Interviewer: The target is a divalent cation transporter from Alteromonas, possibly just one domain.

Target sequence: MSLRVVLCTAPNKAIAQQIANSLVAEKLAACVNIISGIESVYEWQDQIETDQEYQLIIKTASTCLDNAFQCVCALHPYDVPEWIVLDACASEQYGMWMRNVLNNH

Starting minibinder: GLEEFQVFLVPEIARLISEFREELYKHVPDPEERSRLLSEFFRELKVLKKALTRRYERSGSAEGAGAELEALAEKYRARAAAQ

This is the structural model for those sequences.
């Protein structure tokens, strides 16, 4: 089991909290950080848009990624939610904790 | 509006996922089978959520949305209990 960090945004705090709670409760993430005050700048229909959003930082593992993604897609109001997967290394004790949480279900 | 409808759907779907997980742990001892059933449930929830959202966009009506979600969840709870 390799550790992963996933970047995913949500349009408001209620949605961010529900996604985070579901991922942790389903043991699809060991931890989720929710960061408020994020501005997303992007081009949409030939216009530069700025939206206020919430950043989820999802601490998980390679074996959980498919189910975590499907869980998020079932909840998220967007058709194509942000899902950017990063390889991660953790300190020995923190990585052992993550693996233990994600394996013992 | 549409945003309020989507915000309404999220906690309902989250509740149904939690209830199904509980049924899976009660009836399905194999963790790989639990994972497979959960993944299938997520996919059907995504499809139903999209259909309900499109219907709301066309009609402005959320009528029956909760019942359809509950029916899908009951189908999966019954499958878990039949293990």
């Amino acid at each position: 089991m390799s550790l992963r960090v996933v970047l995913c945004t949500a349009p408001n705090k209620a949605i961010a909290q529900q996604i985070a709670n579901s991922l942790v409760a389903e043991k699809l993430a060991a931890c989720v950080n929710i960061i408020s005050g994020i501005e997303s700048v992007y081009e949409w229909q030939d216009q530069i848009e700025t939206d206020q959003e919430y950043q989820l930082i999802i601490k998980t593992a390679s074996t959980c990624l498919d189910n975590a993604f499907q869980c998020v897609c079932a909840l998220h109001p967007y058709d194509v939610p942000e899902w950017i997967v990063l390889d991660a290394c953790a300190s020995e004790q923190y990585g052992m904790w993550m693996r233990n949480v994600l394996n013992n279900h | 509006g549409l945003e309020e409808f989507q915000v309404f759907l999220v906690p309902e779907i989250a509740r149904l996922i939690s209830e199904f997980r509980e049924e899976l742990y009660k009836h399905v001892p194999d963790p790989e089978e639990r994972s497979r059933l959960l993944s299938e449930f997520f996919r059907e929830l995504k499809v139903l959520k999209k259909a309900l959202t499109r219907r709301y966009e066309r009609s402005g009506s959320a009528e029956g949305a909760g019942a359809e979600l509950e029916a899908l969840a009951e189908k999966y709870r019954a499958r878990a209990a039949a293990q």

Designer: All structures and outcomes here are computed predictions rather than measurements, so real binding may differ.

Interviewer: Does K46A, in the binder's second helix, improve binding?

Designer: No, predicted binding stays about the same. Alanine rests against the target's C73 as lysine does, so the long side chain seems dispensable. The starting design remains our template, the best so far.

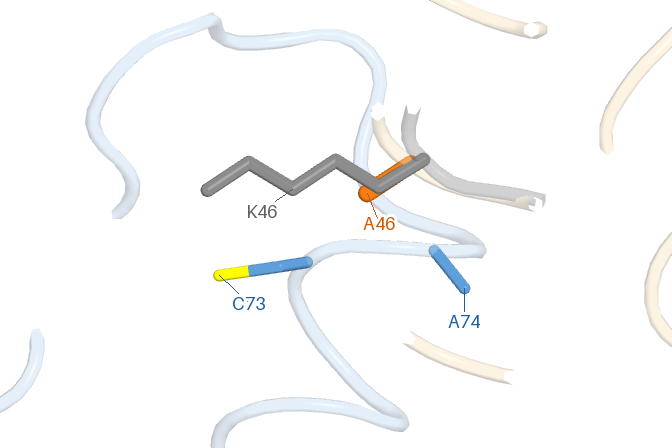
K46A beside target C73 and A74, with the old side chain gray, the new one orange and target residues blue. Each close-up shows one of several predicted models, with close polar atoms joined by dashes; the text counts only contacts that most of the models share.

Interviewer: Is R34A/F42V, also in helix 2, stronger than the template?

Designer: No, it is predicted to be far weaker. Binder R34 only grazes target H105, whereas F42 lies against target L28, Q70, C71 and A74. The variant cannot be placed reliably on the target. I suspect the missing ring, but this trial doesn't separate the substitutions.

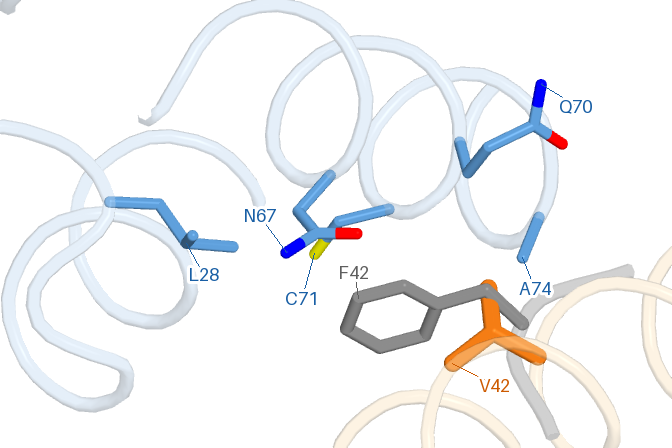
F42V with target L28, N67, Q70, C71 and A74.

Interviewer: Does K49G, farther along that helix, weaken the binder?

Designer: Yes, modelled binding is weaker. The lysine hydrogen-bonds to the target backbone at C73 and H76 and touches A74. Glycine makes no lasting contact, and binder L45 loses target A74 too.

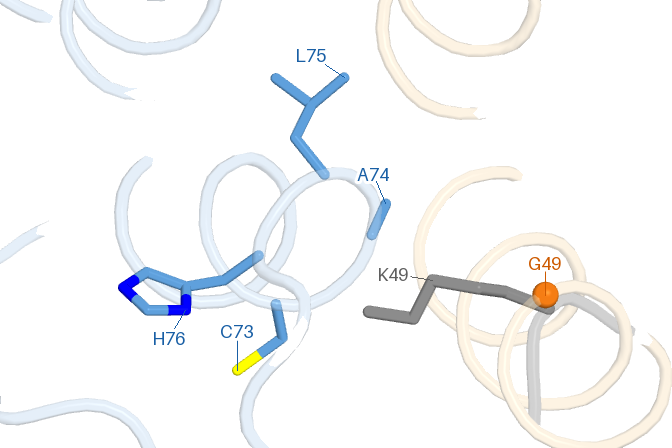
K49G beside target C73 through H76.

Interviewer: Should I expect a boost from V10A/R43K, one substitution in each helix?

Designer: Yes, a boost is predicted, and this becomes the template. Binder A10 keeps valine's contact with target Q18 but drops L75, while K43 settles against target Q70, which arginine only brushes. Binder E3 gains a hydrogen bond to target N12, and binder I17 loses target L75. Smaller side chains may seat the helices better, though neither earns the credit alone.

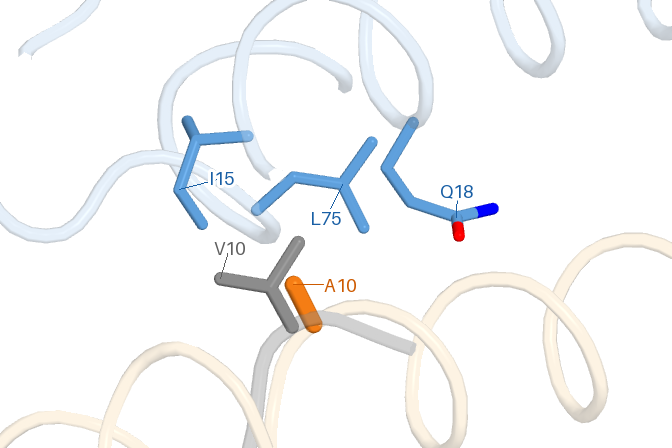
V10A with target I15, Q18 and L75.

Interviewer: How would binding shift with Q6V, in helix 1?

Designer: It is expected to weaken. Valine still meets target P77, but binder E3 loses its bond to target N12, and binder A10 leaves target Q18. A branched, nonpolar side chain may shift this end of the helix.

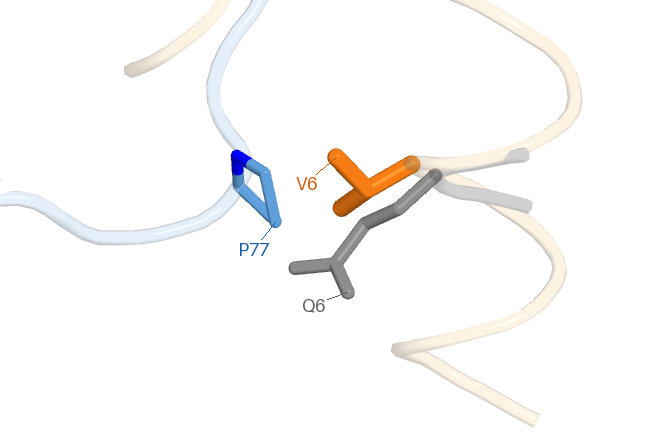
Q6V beside target P77.

Interviewer: Does K49M make it bind better?

Designer: No, predicted binding is far worse, with no dependable bound arrangement. Methionine has similar reach but cannot donate hydrogen bonds, suggesting that the target's backbone carbonyls at C73 and H76 need a donor.

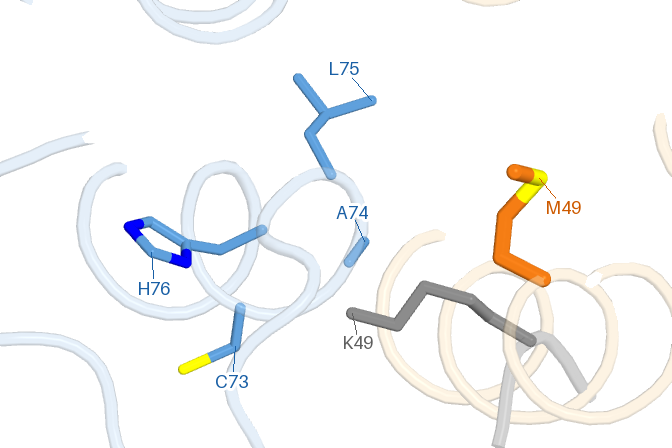
K49M beside target C73 through H76.

Interviewer: Is S35V, in helix 2, a stronger binder than the template?

Designer: No, it is modelled as weaker. Serine hydrogen-bonds to target N67, while valine, lacking a hydroxyl, hardly meets it. That lost bond probably explains the decline.

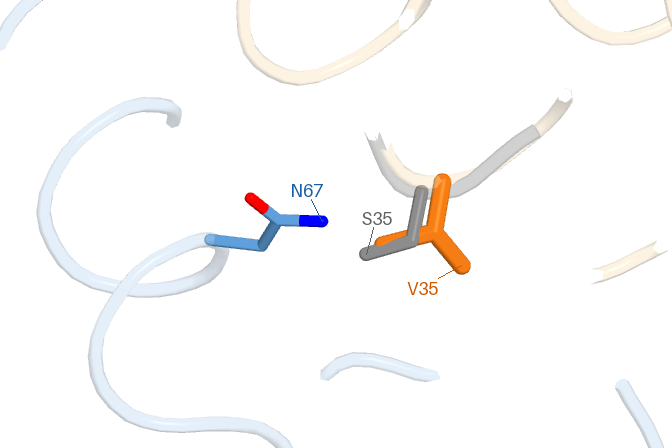
S35V beside target N67.

Interviewer: Does F42W make the binder weaker?

Designer: Yes, much weaker in the prediction. Tryptophan keeps phenylalanine's current contacts with target L28, N67, Q70 and C71 and adds A74. Binder K49 gains a bond to the target's A74 backbone, but binder E3 loses target N12. Perhaps the larger ring displaces the binder despite touching more.

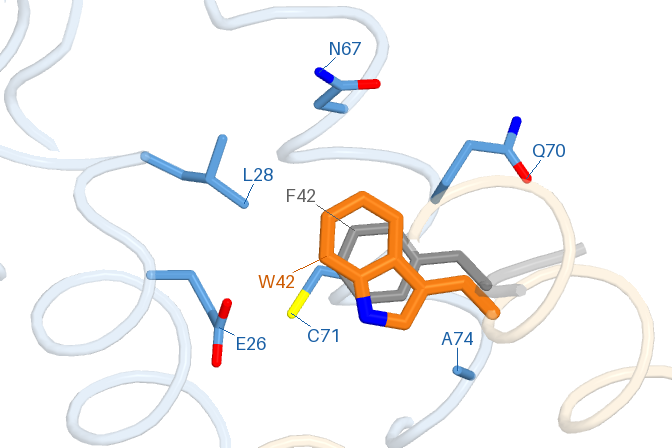
F42W with target E26, L28, N67, Q70, C71 and A74.

Interviewer: Should I expect I13K/S18A, both in helix 1, to boost binding?

Designer: No, expect a steep decline. Binder I13 sits against target A74 and L75, while S18 skims target E26. The variant finds no convincing placement. A charge on that nonpolar patch is a plausible cause, though I13K isn't tested alone.

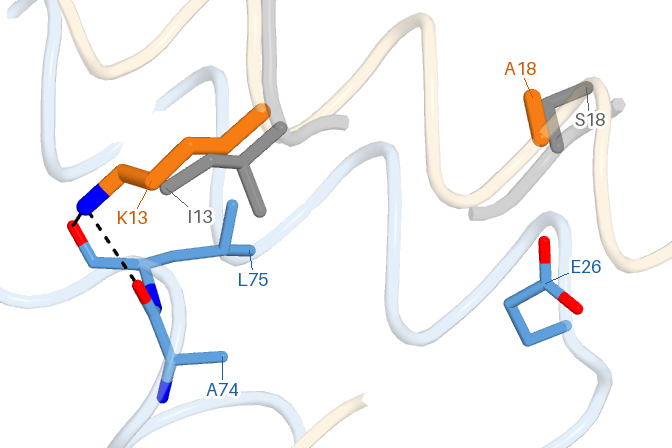
I13K/S18A with target E26, A74 and L75.

Interviewer: How would binding shift with A14G, in the binder's first helix?

Designer: It is predicted to strengthen, and the substitution joins the template. Alanine presses on target Q18, whereas glycine only lightly touches target Q18, S22 and L75. Removing the methyl may relieve crowding, outweighing glycine's usual cost to a helix.

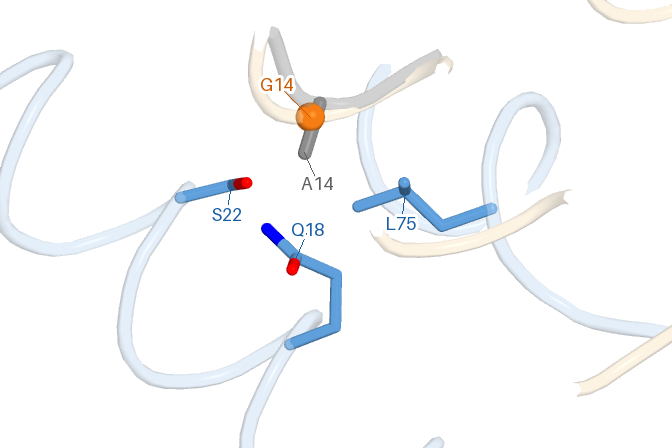
A14G with target Q18, S22 and L75.

Interviewer: Does K49R improve binding?

Designer: No, computed binding is about the same, so the template keeps lysine. Arginine preserves the bonds to the target backbone at C73 and H76 and turns the A74 contact into another. Either positively charged donor seems to serve.

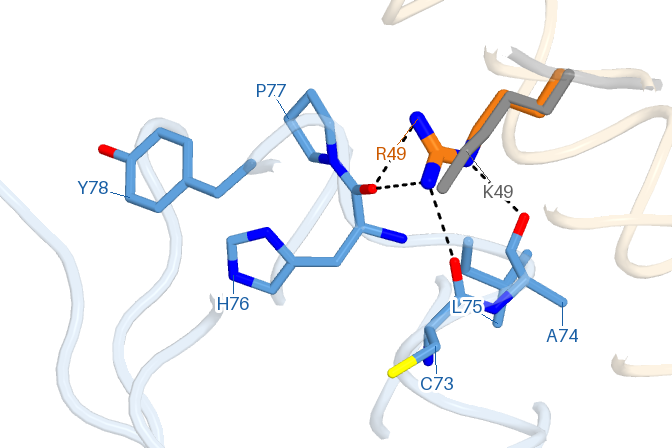
K49R beside target C73 through Y78.

Interviewer: Is Q6E/K49R stronger than the template?

Designer: No, it is predicted to be equivalent and isn't carried forward. Glutamate meets target P77 as glutamine does, arginine repeats its backbone bonds, and binder F42 picks up target A74. Since K49R alone is neutral, glutamate appears tolerated.

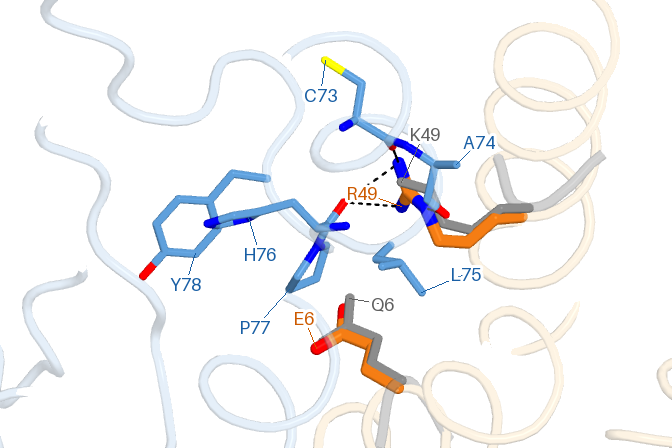
Q6E/K49R with target C73 through Y78.

Interviewer: Does G14K weaken the binder?

Designer: Yes, modelled binding is far weaker. Lysine replaces glycine's light touches with packing against target Q18, N21 and S22, and binder P11 now leans on target Q18. With glycine ahead of both alanine and lysine, I infer that room is scarce here.

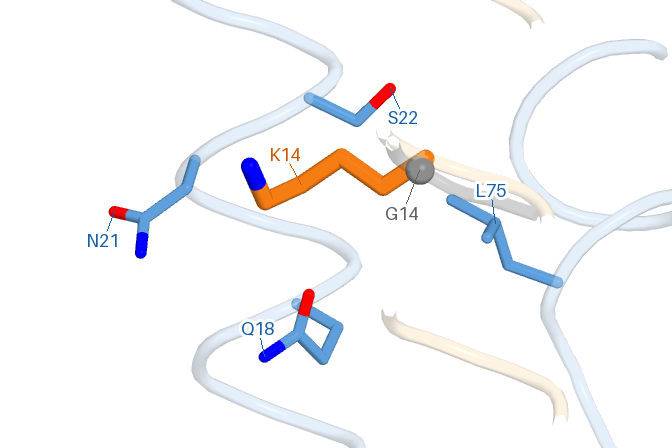
G14K with target Q18, N21, S22 and L75.

Interviewer: Should I expect a boost from Y25E/K46N, spanning both helices?

Designer: No, expect a decline. Glutamate loses tyrosine's contact with target H105. Asparagine keeps target C73 and adds hydrogen bonds to target Q70 and A74, while binder Q6 bonds to the target's P77 backbone. However, binder E3, V7 and K43 lose target N12, A14 and Q70, respectively. Those losses may outweigh the gains, and either substitution could be responsible.

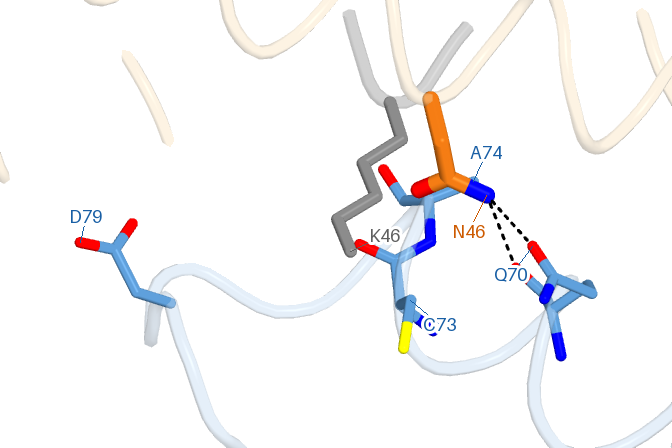
K46N with target Q70, C73, A74 and D79.

Interviewer: How would binding shift with Q6I?

Designer: It is predicted to weaken. Isoleucine touches target P77 just as glutamine does, so the contacts don't explain it. Like valine, though, it is nonpolar and branches next to the backbone.

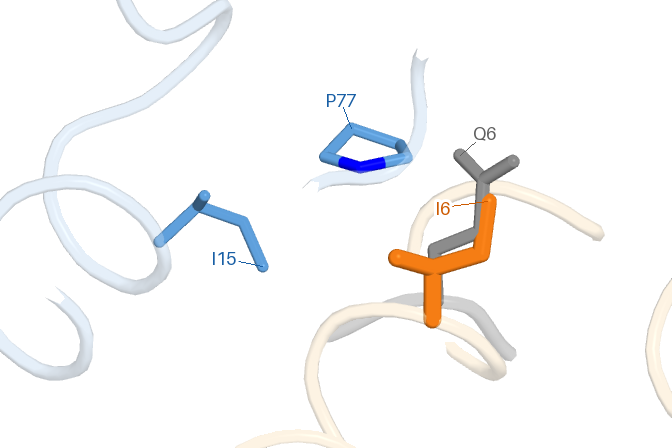
Q6I with target I15 and P77.

Interviewer: Does P11A, in helix 1, make it bind better?

Designer: Yes, predicted binding goes up, and this becomes the template. Both residues merely graze target Q18, but binder V7 gains contact with target I15. Replacing proline may let the helix relax toward the target.

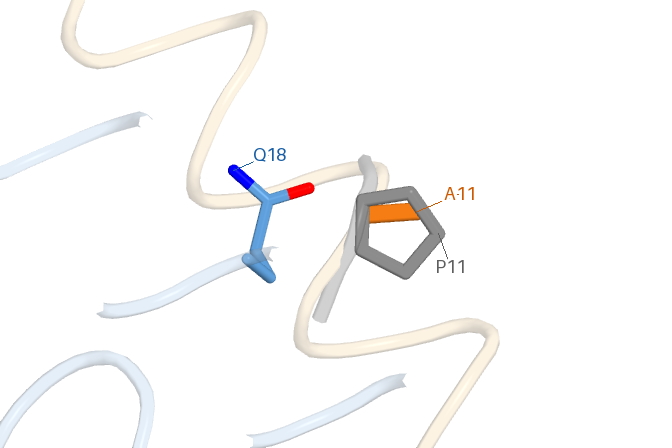
P11A beside target Q18.

Interviewer: Is R21G, later in that helix, stronger than the template?

Designer: No, it is modelled as equivalent, so arginine stays. Arginine packs against target E26, forms a salt bridge with it and hydrogen-bonds to the target's A25 backbone. Glycine scarcely reaches E26, while binder I17 regains target L75. That may compensate, or the salt bridge may contribute little.

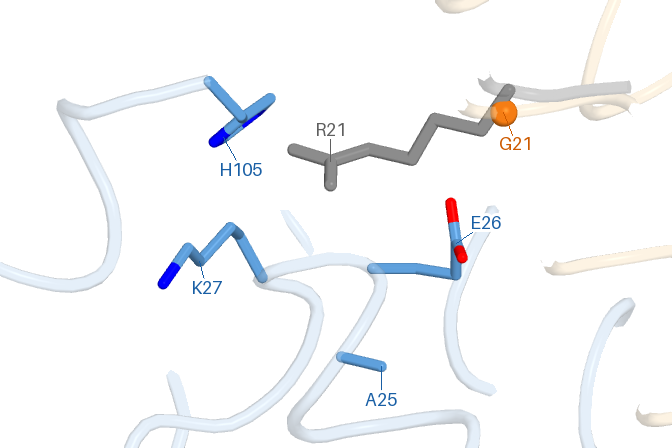
R21G with target A25, E26, K27 and H105.

Interviewer: Which design comes out best overall?

Designer: V10A/P11A/A14G/R43K, which has a confidently modelled interface and is predicted to bind far better than the start.

Its sequence: GLEEFQVFLAAEIGRLISEFREELYKHVPDPEERSRLLSEFFKELKVLKKALTRRYERSGSAEGAGAELEALAEKYRARAAAQ

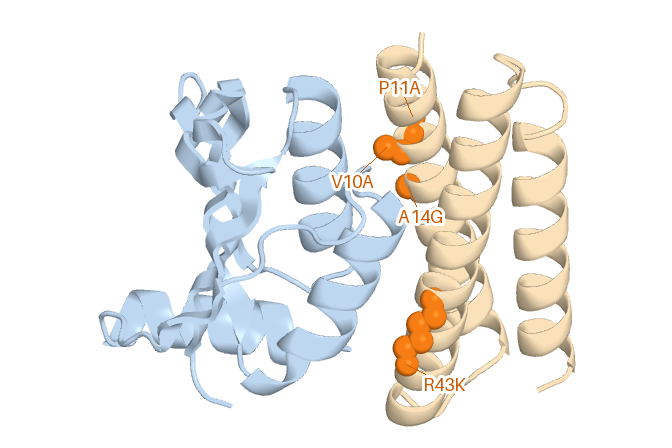
The final complex, with the target pale blue, the binder pale orange and side chains that differ from the start as orange spheres.

Interviewer: What does this target want from a binder?

Designer: On binder helix 2, the predictions favor lysine or arginine at 49 for the target backbone at C73 and H76, and serine at 35 for target N67. They prefer phenylalanine to tryptophan at 42, against the target patch around L28 and C71.

On helix 1, they favor glycine at 14, alanine over proline at 11, and glutamine or glutamate at 6 beside target P77. Position 13 probably needs a nonpolar side chain for target A74 and L75. Binder A10 and K43 are favored as a pair, while the side chains of R21 and K46 each appear expendable.

The predictions argue against bulk at binder position 14, valine or isoleucine at 6, and losing the hydrogen bonds at 35 or 49. Fit seems to matter more than added contacts.